# Side-chain swaps in a minibinder against an MBL fold metallo-hydrolase

The target was an MBL fold metallo-hydrolase from Kallipyga, possibly a single domain of it, and the binder was a 90-residue miniprotein.

Target sequence: MKIECFSTMASENIYLLSDPEARQAVIIDPGAPSRLLEEEIDEAGLTIEAILLTHGHVDHFGGADHYRSLYSAPIWASEKEKDLLLDPEKNVSIAFFGQAESLACDHYFKEGDCVSSFNLRVMETPGHTAGSVCFLGEDILFSGDTLFQGSCGRWDLPTGGMHSLFRSLGRLFRLTGDYRILPGHGPESRLSIEKESSPIMEYVKMQEDLDRKQGKEKEL

Starting design: QKALYEFALMMLEAIAQMLGGVDPEDLEEVSEKVAEEMKDIDFSNPSSIKKVLKKFVEILNETFPGDAKIPLKETHFQFFENMFKNYPYI

Backbone model:
Amino acid sequence: MKIECFSTMASENIYLLSDPEARQAVIIDPGAPSRLLEEEIDEAGLTIEAILLTHGHVDHFGGADHYRSLYSAPIWASEKEKDLLLDPEKNVSIAFFGQAESLACDHYFKEGDCVSSFNLRVMETPGHTAGSVCFLGEDILFSGDTLFQGSCGRWDLPTGGMHSLFRSLGRLFRLTGDYRILPGHGPESRLSIEKESSPIMEYVKMQEDLDRKQGKEKEL
Amino acid sequence: QKALYEFALMMLEAIAQMLGGVDPEDLEEVSEKVAEEMKDIDFSNPSSIKKVLKKFVEILNETFPGDAKIPLKETHFQFFENMFKNYPYI
């Protein structure tokens, strides 16, 4: 299993997850067309099994339709992200890219689903957007814009929320084992390192305390 | 700037929840004060982040004088700096 990262002009990370022997791959968060990504797919003779989205912001989905057409690959996103993907104001395409963009996906997943031949497990992690997800492999976590090295996503855009975000981060930090963190922006990290030293941990613990006092822990 | 006001409001929300002493409905007033005081700051300079956080805490303590003073921990500076670097990303 091979993982490659291709950064866009928006400093967004596109991931190519491939099996060189089976010559199959998935593309995660293709925010824009990337010549280097296309060259790698063609040189390795890869079949693109799926295009997977962590959330419905334009800098993560802006190249998805291009690759759906180019490789005849279906696009998958969370069922909870469907309305954001279809709304150019909420997916921030108008505000950030100056033109309305929307995306109708071919398939929709939900919490606990396994997707692709790589058996990536969907973990719903609302906060950056209401339908944000992480994709969980054996020792890898594609965190989208939920968890970054030493940081987390902003929560002030449409469908975002601070309490949801820090709850979701708490769920990630309670995973057993260690994971290579592959974020939507910035450098990769490890979950064990983030647990030990991230400045966000104080805010995660505060959210846990708040939820305990309000009894929300029992309503999971 | 509107972007600075929005960033200040987002970060104030997080700090206010840490402290439990600030009514969320008052956050907009504090953010407006921060944005006005900070409008000439060069945010391309990383050292400006500490000035923003320091001013933010000063305004918060001035606006709500009945609360315990907010300590400026290094983790808060690092949190602000990291969030600011990522704020342009969506």

The binder's first helix lay against target Trp155, Met162 and Tyr203. Its fourth helix ran past target Pro199 and along the loop from Phe148 to Asp156, and its tail reached target His57 and His128. All structures and binding outcomes here were computed, and none was checked by experiment. Each mutant was built on the best design so far, the incumbent, and compared with it.

## The fourth helix and the face of the first

N86T replaced a fourth-helix asparagine that rested on target Phe148 and hydrogen-bonded to Ser151. The mutant was predicted to be a stronger binder and became the incumbent. Thr86 kept those contacts and also packed against target Ser151, while binder Asn82 settled onto target Gly150. Threonine's methyl group probably tightened the fit without sacrificing the hydrogen bond.

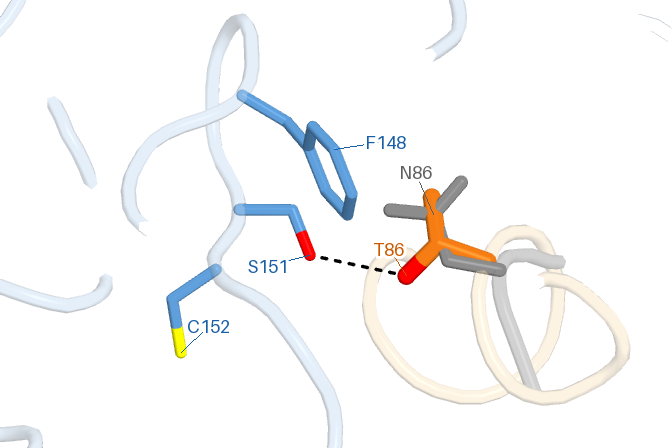
N86T near target Phe148, Ser151 and Cys152, with the old side chain gray, the new one orange and target residues blue. In every panel, a dashed line is a polar contact in that particular model; only those that persist from model to model count as bonds in the text.

M10S and A14L came together in the first helix, where Met10 had covered target Arg154, Trp155 and Asp156, and Ala14 had touched Trp155 and Tyr203. Modelled in the complex, this mutant seemed a far weaker binder. Both new residues only grazed the target, and binder Glu13 lost its hydrogen bond to target Trp155. Serine may have been too short or leucine too bulky; the pairing could not tell these apart.

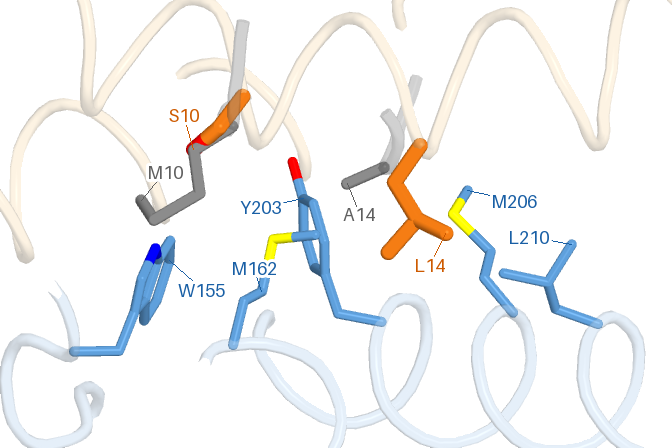
M10S and A14L near target Trp155, Met162 and Tyr203, with the old binder laid onto the new pose.

Y87H changed a fourth-helix tyrosine that packed against and hydrogen-bonded to target Arg154 and Asp156. According to the model, the swap decreased binding. His87 kept the backbone hydrogen bond and packing with target Arg154, but made no side-chain hydrogen bonds and left Asp156. The shorter ring probably could not reach as tyrosine's hydroxyl had.

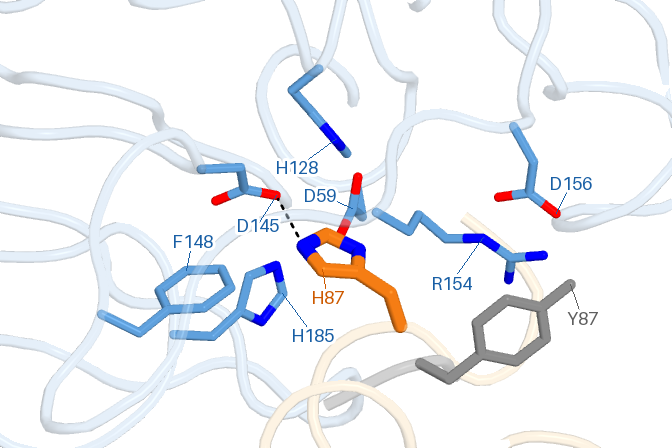
Y87H near target Arg154 and Asp156.

M18L and E36K were combined next. First-helix Met18 lay on target Tyr203 and Met206, whereas second-helix Glu36 had no lasting target contact. The modelled pair appeared to enhance binding, and both swaps entered the incumbent. Leu18 nestled among target Met162, Phe166, Tyr203 and Gln207, while binder Leu19 gained target Tyr203 and binder Phe79 gained target Phe166. Branched leucine plausibly suited this hydrophobic patch. Lys36 stayed clear of the target, but neither swap was tested alone.

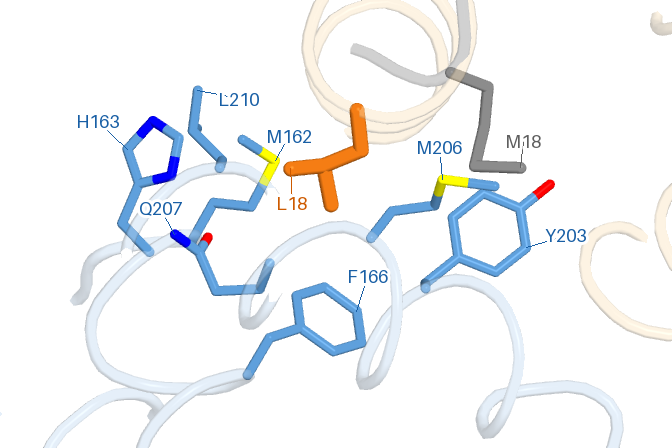
M18L among target Met162, Phe166, Tyr203 and Gln207.

M83Q altered a fourth-helix methionine resting on target Cys152. The mutant was a weaker binder in the prediction. Gln83 kept that contact and added a hydrogen bond to the cysteine's backbone, but binder Glu13 lost target Trp155 and Met162. The new bond perhaps did not repay the cost of burying a polar amide.

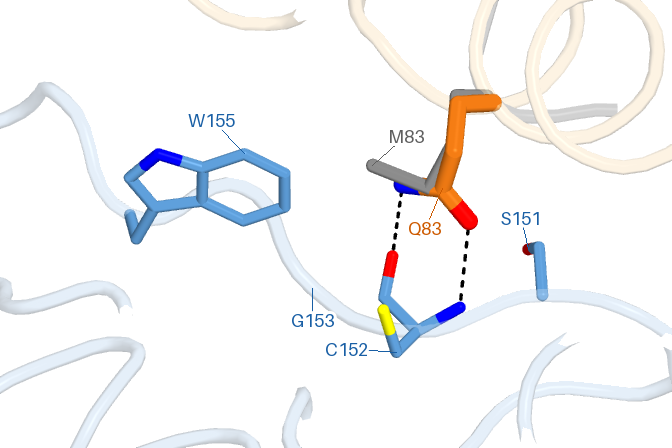
M83Q near target Cys152 and Trp155.

## Around target Tyr203 and Trp155

L19Q was paired with P24E. Leu19, in the first helix, touched target Glu202 and Tyr203; Pro24, in the second, had no steady contact. In the modelled complex, the mutant looked a much weaker binder. The pose shifted, Gln19 lay on target Met206, and binder Met10 and Glu13 lost target Trp155. Glu24 remained off the interface. Losing leucine's packing may have unseated the helix, though removing the proline could also have mattered.

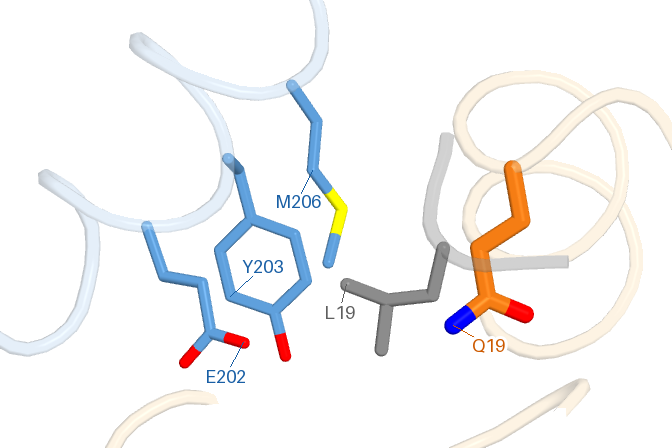
L19Q near target Glu202, Tyr203 and Met206.

E6M and F79M replaced a first-helix glutamate that grazed target Asp156 and a fourth-helix phenylalanine set against target Phe166, Ile200 and Tyr203. The model indicated decreased binding. Met6 still only brushed target Asp156, while Met79 kept the ring's partners and added target Pro199. The contacts did not explain the decline, and removing a like charge near the aspartate brought no net benefit in this pair.

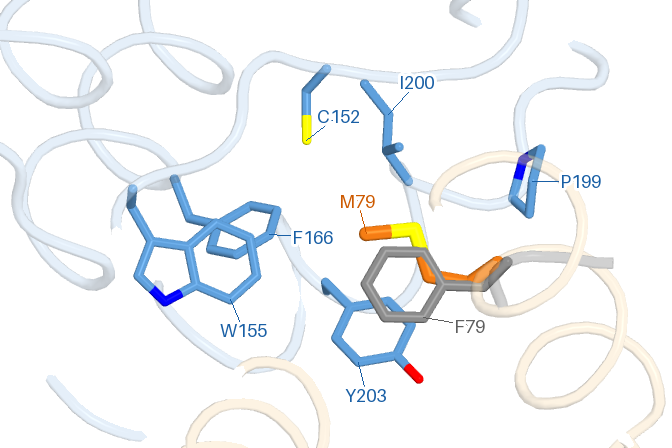
F79M near target Phe166, Pro199, Ile200 and Tyr203.

F79I changed that same phenylalanine alone. As modelled, it appeared to impair binding. Ile79 touched target Pro199 and Tyr203 but lost Phe166 and Ile200. Together with the previous mutant, this suggested that a broad aromatic ring fitted here better than an aliphatic chain.

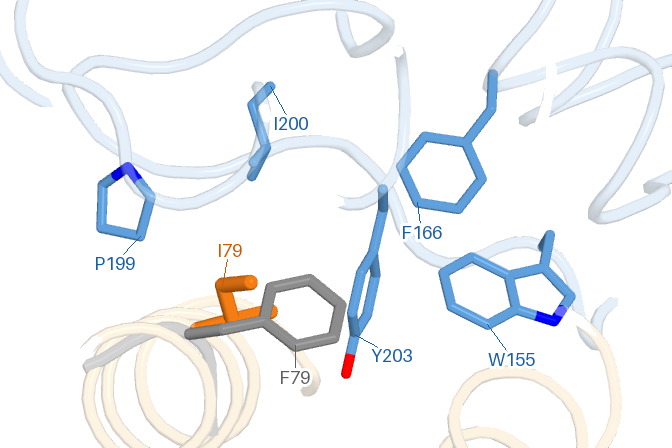
F79I near target Phe166, Pro199, Ile200 and Tyr203.

L19F with F79M changed both the leucine on target Glu202 and Tyr203 and the phenylalanine beside target Phe166. The mutant was predicted to bind far more weakly. In a shifted pose, Phe19 reached target Met162, Phe166, Met206, Gln207 and Leu210, and Met79 made a backbone hydrogen bond to target Ser151. However, binder Met10 and Glu13 lost target Trp155. The larger ring may have displaced the first helix, although its effect was not isolated.

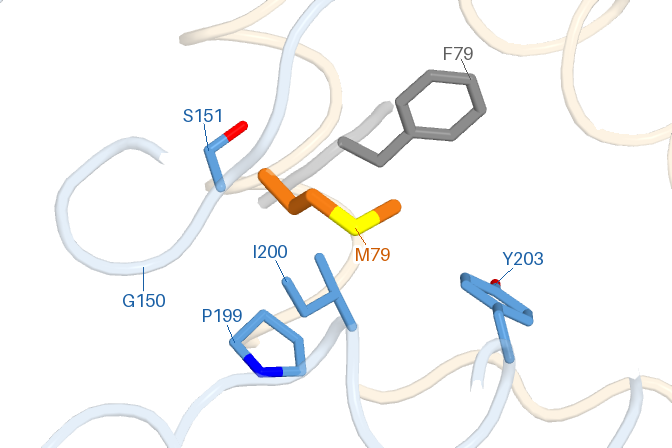
F79M near target Ser151, Ile200 and Tyr203, with the old binder laid onto the new pose.

M11Q replaced a first-helix methionine with no persistent target contact. Modelled with the target, the mutant seemed a weaker binder. Gln11 only skimmed target Trp155, and binder Phe79 gained target Cys152 and Pro199. These contacts offered no explanation; methionine may have supported the binder's own packing.

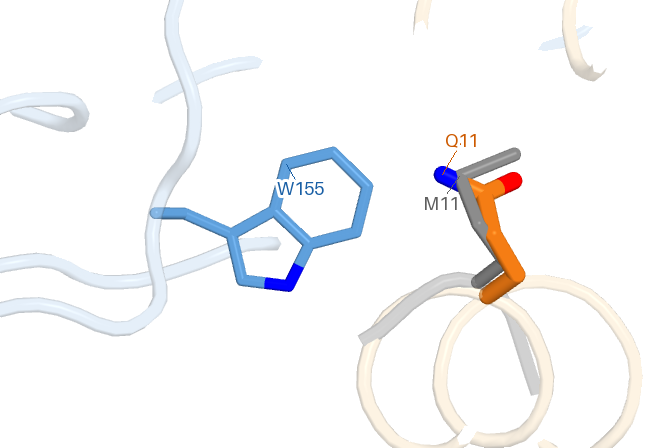
M11Q beside target Trp155.

## The C-terminal end and the first helix

Y87H was tried again on the newer incumbent, where Tyr87 still engaged target Arg154 and Asp156. According to the model, binding now fell sharply. His87 retained only the backbone hydrogen bond to target Arg154, and binder Thr86 stopped packing on target Ser151. Once more, histidine seemed unable to supply tyrosine's reach.

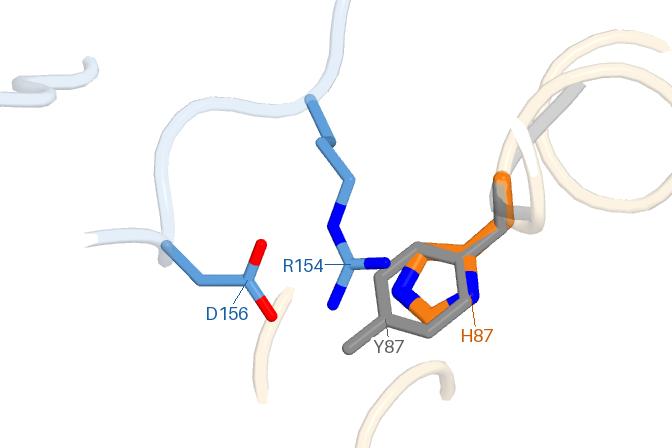
Y87H beside target Arg154 and Asp156.

L18F and I90E were introduced together. Leu18 sat among target Met162, Phe166, Tyr203 and Gln207. The terminal Ile90 packed against target Asp59, Val92, Phe96 and Leu157, with its backbone hydrogen-bonded to His57 and His128. The modelled pair appeared to impair binding severely. No reliable pose emerged, so new contacts could not be read. Crowding at position 18 and a negative side chain near target Asp59 were both possible causes.

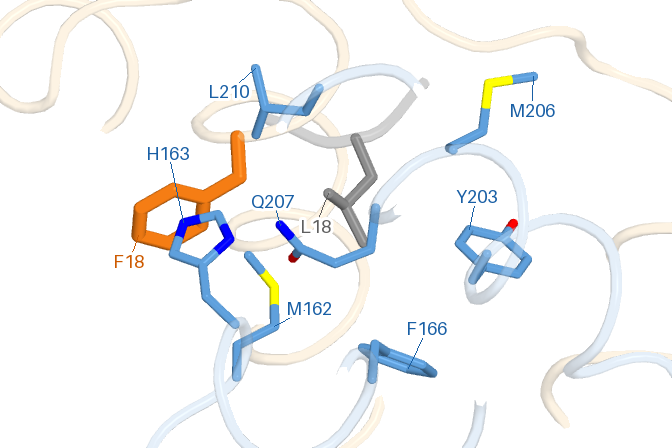
L18F near target Met162, Phe166 and Tyr203, with the mutant laid onto the earlier design's pose.

Y87W enlarged the ring that hydrogen-bonded to target Arg154 and Asp156. The mutant was computed to be a weaker binder. Trp87 kept the packing and the backbone bond but lost the side-chain hydrogen bonds, and binder Met10 and Glu13 lost target Trp155. As with histidine, an aromatic ring apparently could not stand in for the hydroxyl.

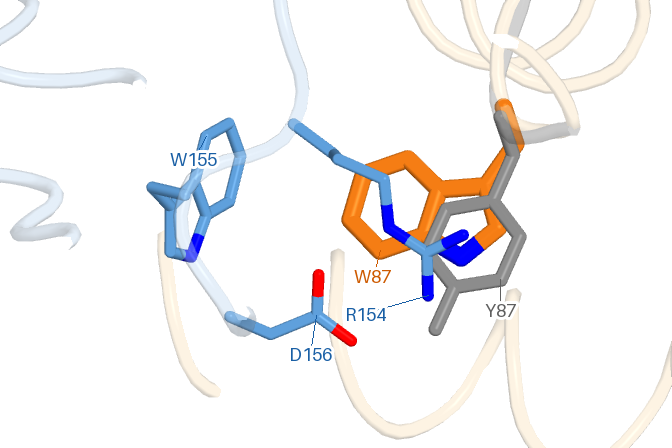
Y87W near target Arg154, Trp155 and Asp156.

I90N changed only the terminal isoleucine lodged against target Val92, Phe96 and Leu157. In the modelled complex, it seemed a far weaker binder. Asn90 held no steady contact, and binder Thr86 lost target Ser151 while binder Tyr87 lost its backbone bond to target Arg154. A hydrophobic side chain probably anchored this whole end.

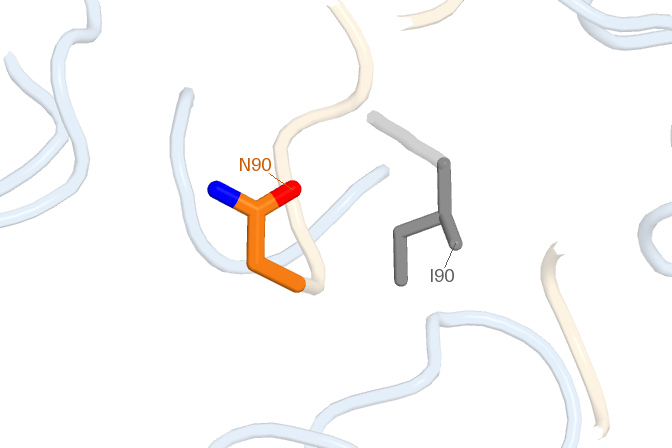
I90N, with the old binder laid onto the new pose.

I90K put a long, positive side chain in place of the same isoleucine, which also touched target Asp59. The model showed a large decrease in binding. Lys90 found no lasting partner, not even that aspartate, and binder Tyr87 again lost its backbone bond. The pocket apparently suited a charge no better than an amide.

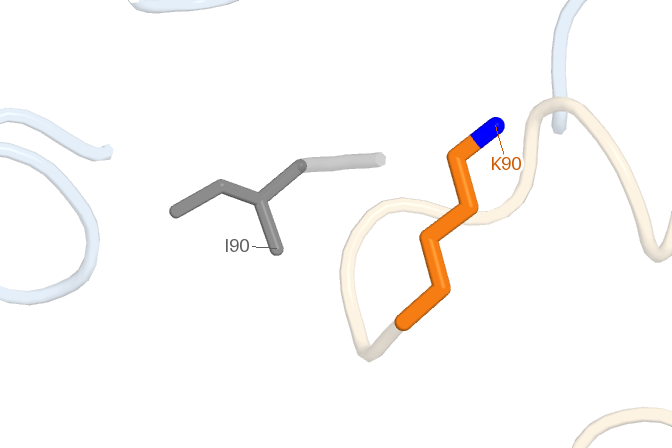
I90K, with the old binder laid onto the new pose.

Q17I and V22A replaced a first-helix glutamine on target Met162 and a loop valine without steady target contact. When modelled, they appeared to impair binding. Ile17 still touched target Met162 and Ala22 stayed off the interface, while binder Phe79 lost target Phe166. That loss may have contributed, but could not be assigned to either swap.

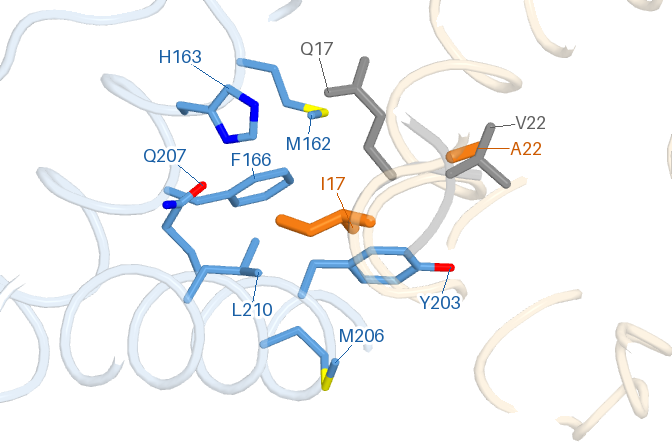
Q17I and V22A, with target Met162, His163 and Phe166.

## The complex as a whole

The best design carried N86T, M18L and E36K. It was predicted to bind better than the start, with a confidently modelled interface.

Final design: QKALYEFALMMLEAIAQLLGGVDPEDLEEVSEKVAKEMKDIDFSNPSSIKKVLKKFVEILNETFPGDAKIPLKETHFQFFENMFKTYPYI

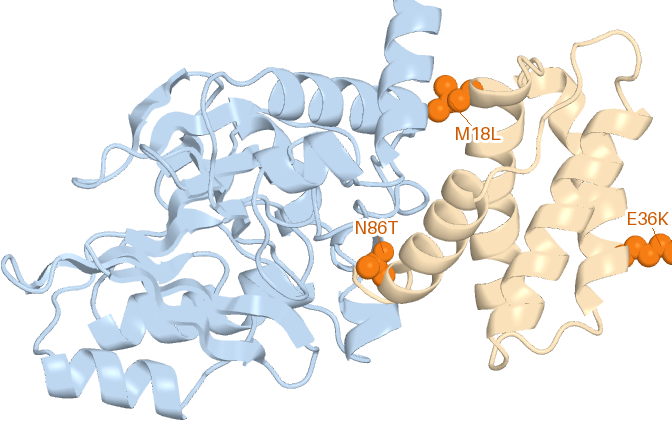
The whole final complex, with the target pale blue, the binder pale orange and the side chains changed by N86T, M18L and E36K as orange spheres.

At the binder's C-terminal end, the predictions favored hydrophobic Ile90 against target Val92, Phe96 and Leu157, the hydroxyl-bearing Tyr87 at target Arg154 and Asp156, and compact, polar Thr86 at target Ser151. They also favored aromatic Phe79 beside target Phe166 and Tyr203, and nonpolar Met83 on target Cys152. Evidence from paired swaps, and so less certain, supported binder Leu18 and Leu19 around target Tyr203, with binder Met10 and small Ala14 against target Trp155.

The predictions argued against polar or charged side chains at binder position 90, other rings at 87, aliphatic replacements at 79 and glutamine at 11 or 83. New contacts did not compensate in mutants whose first helix lost its original hold on target Trp155.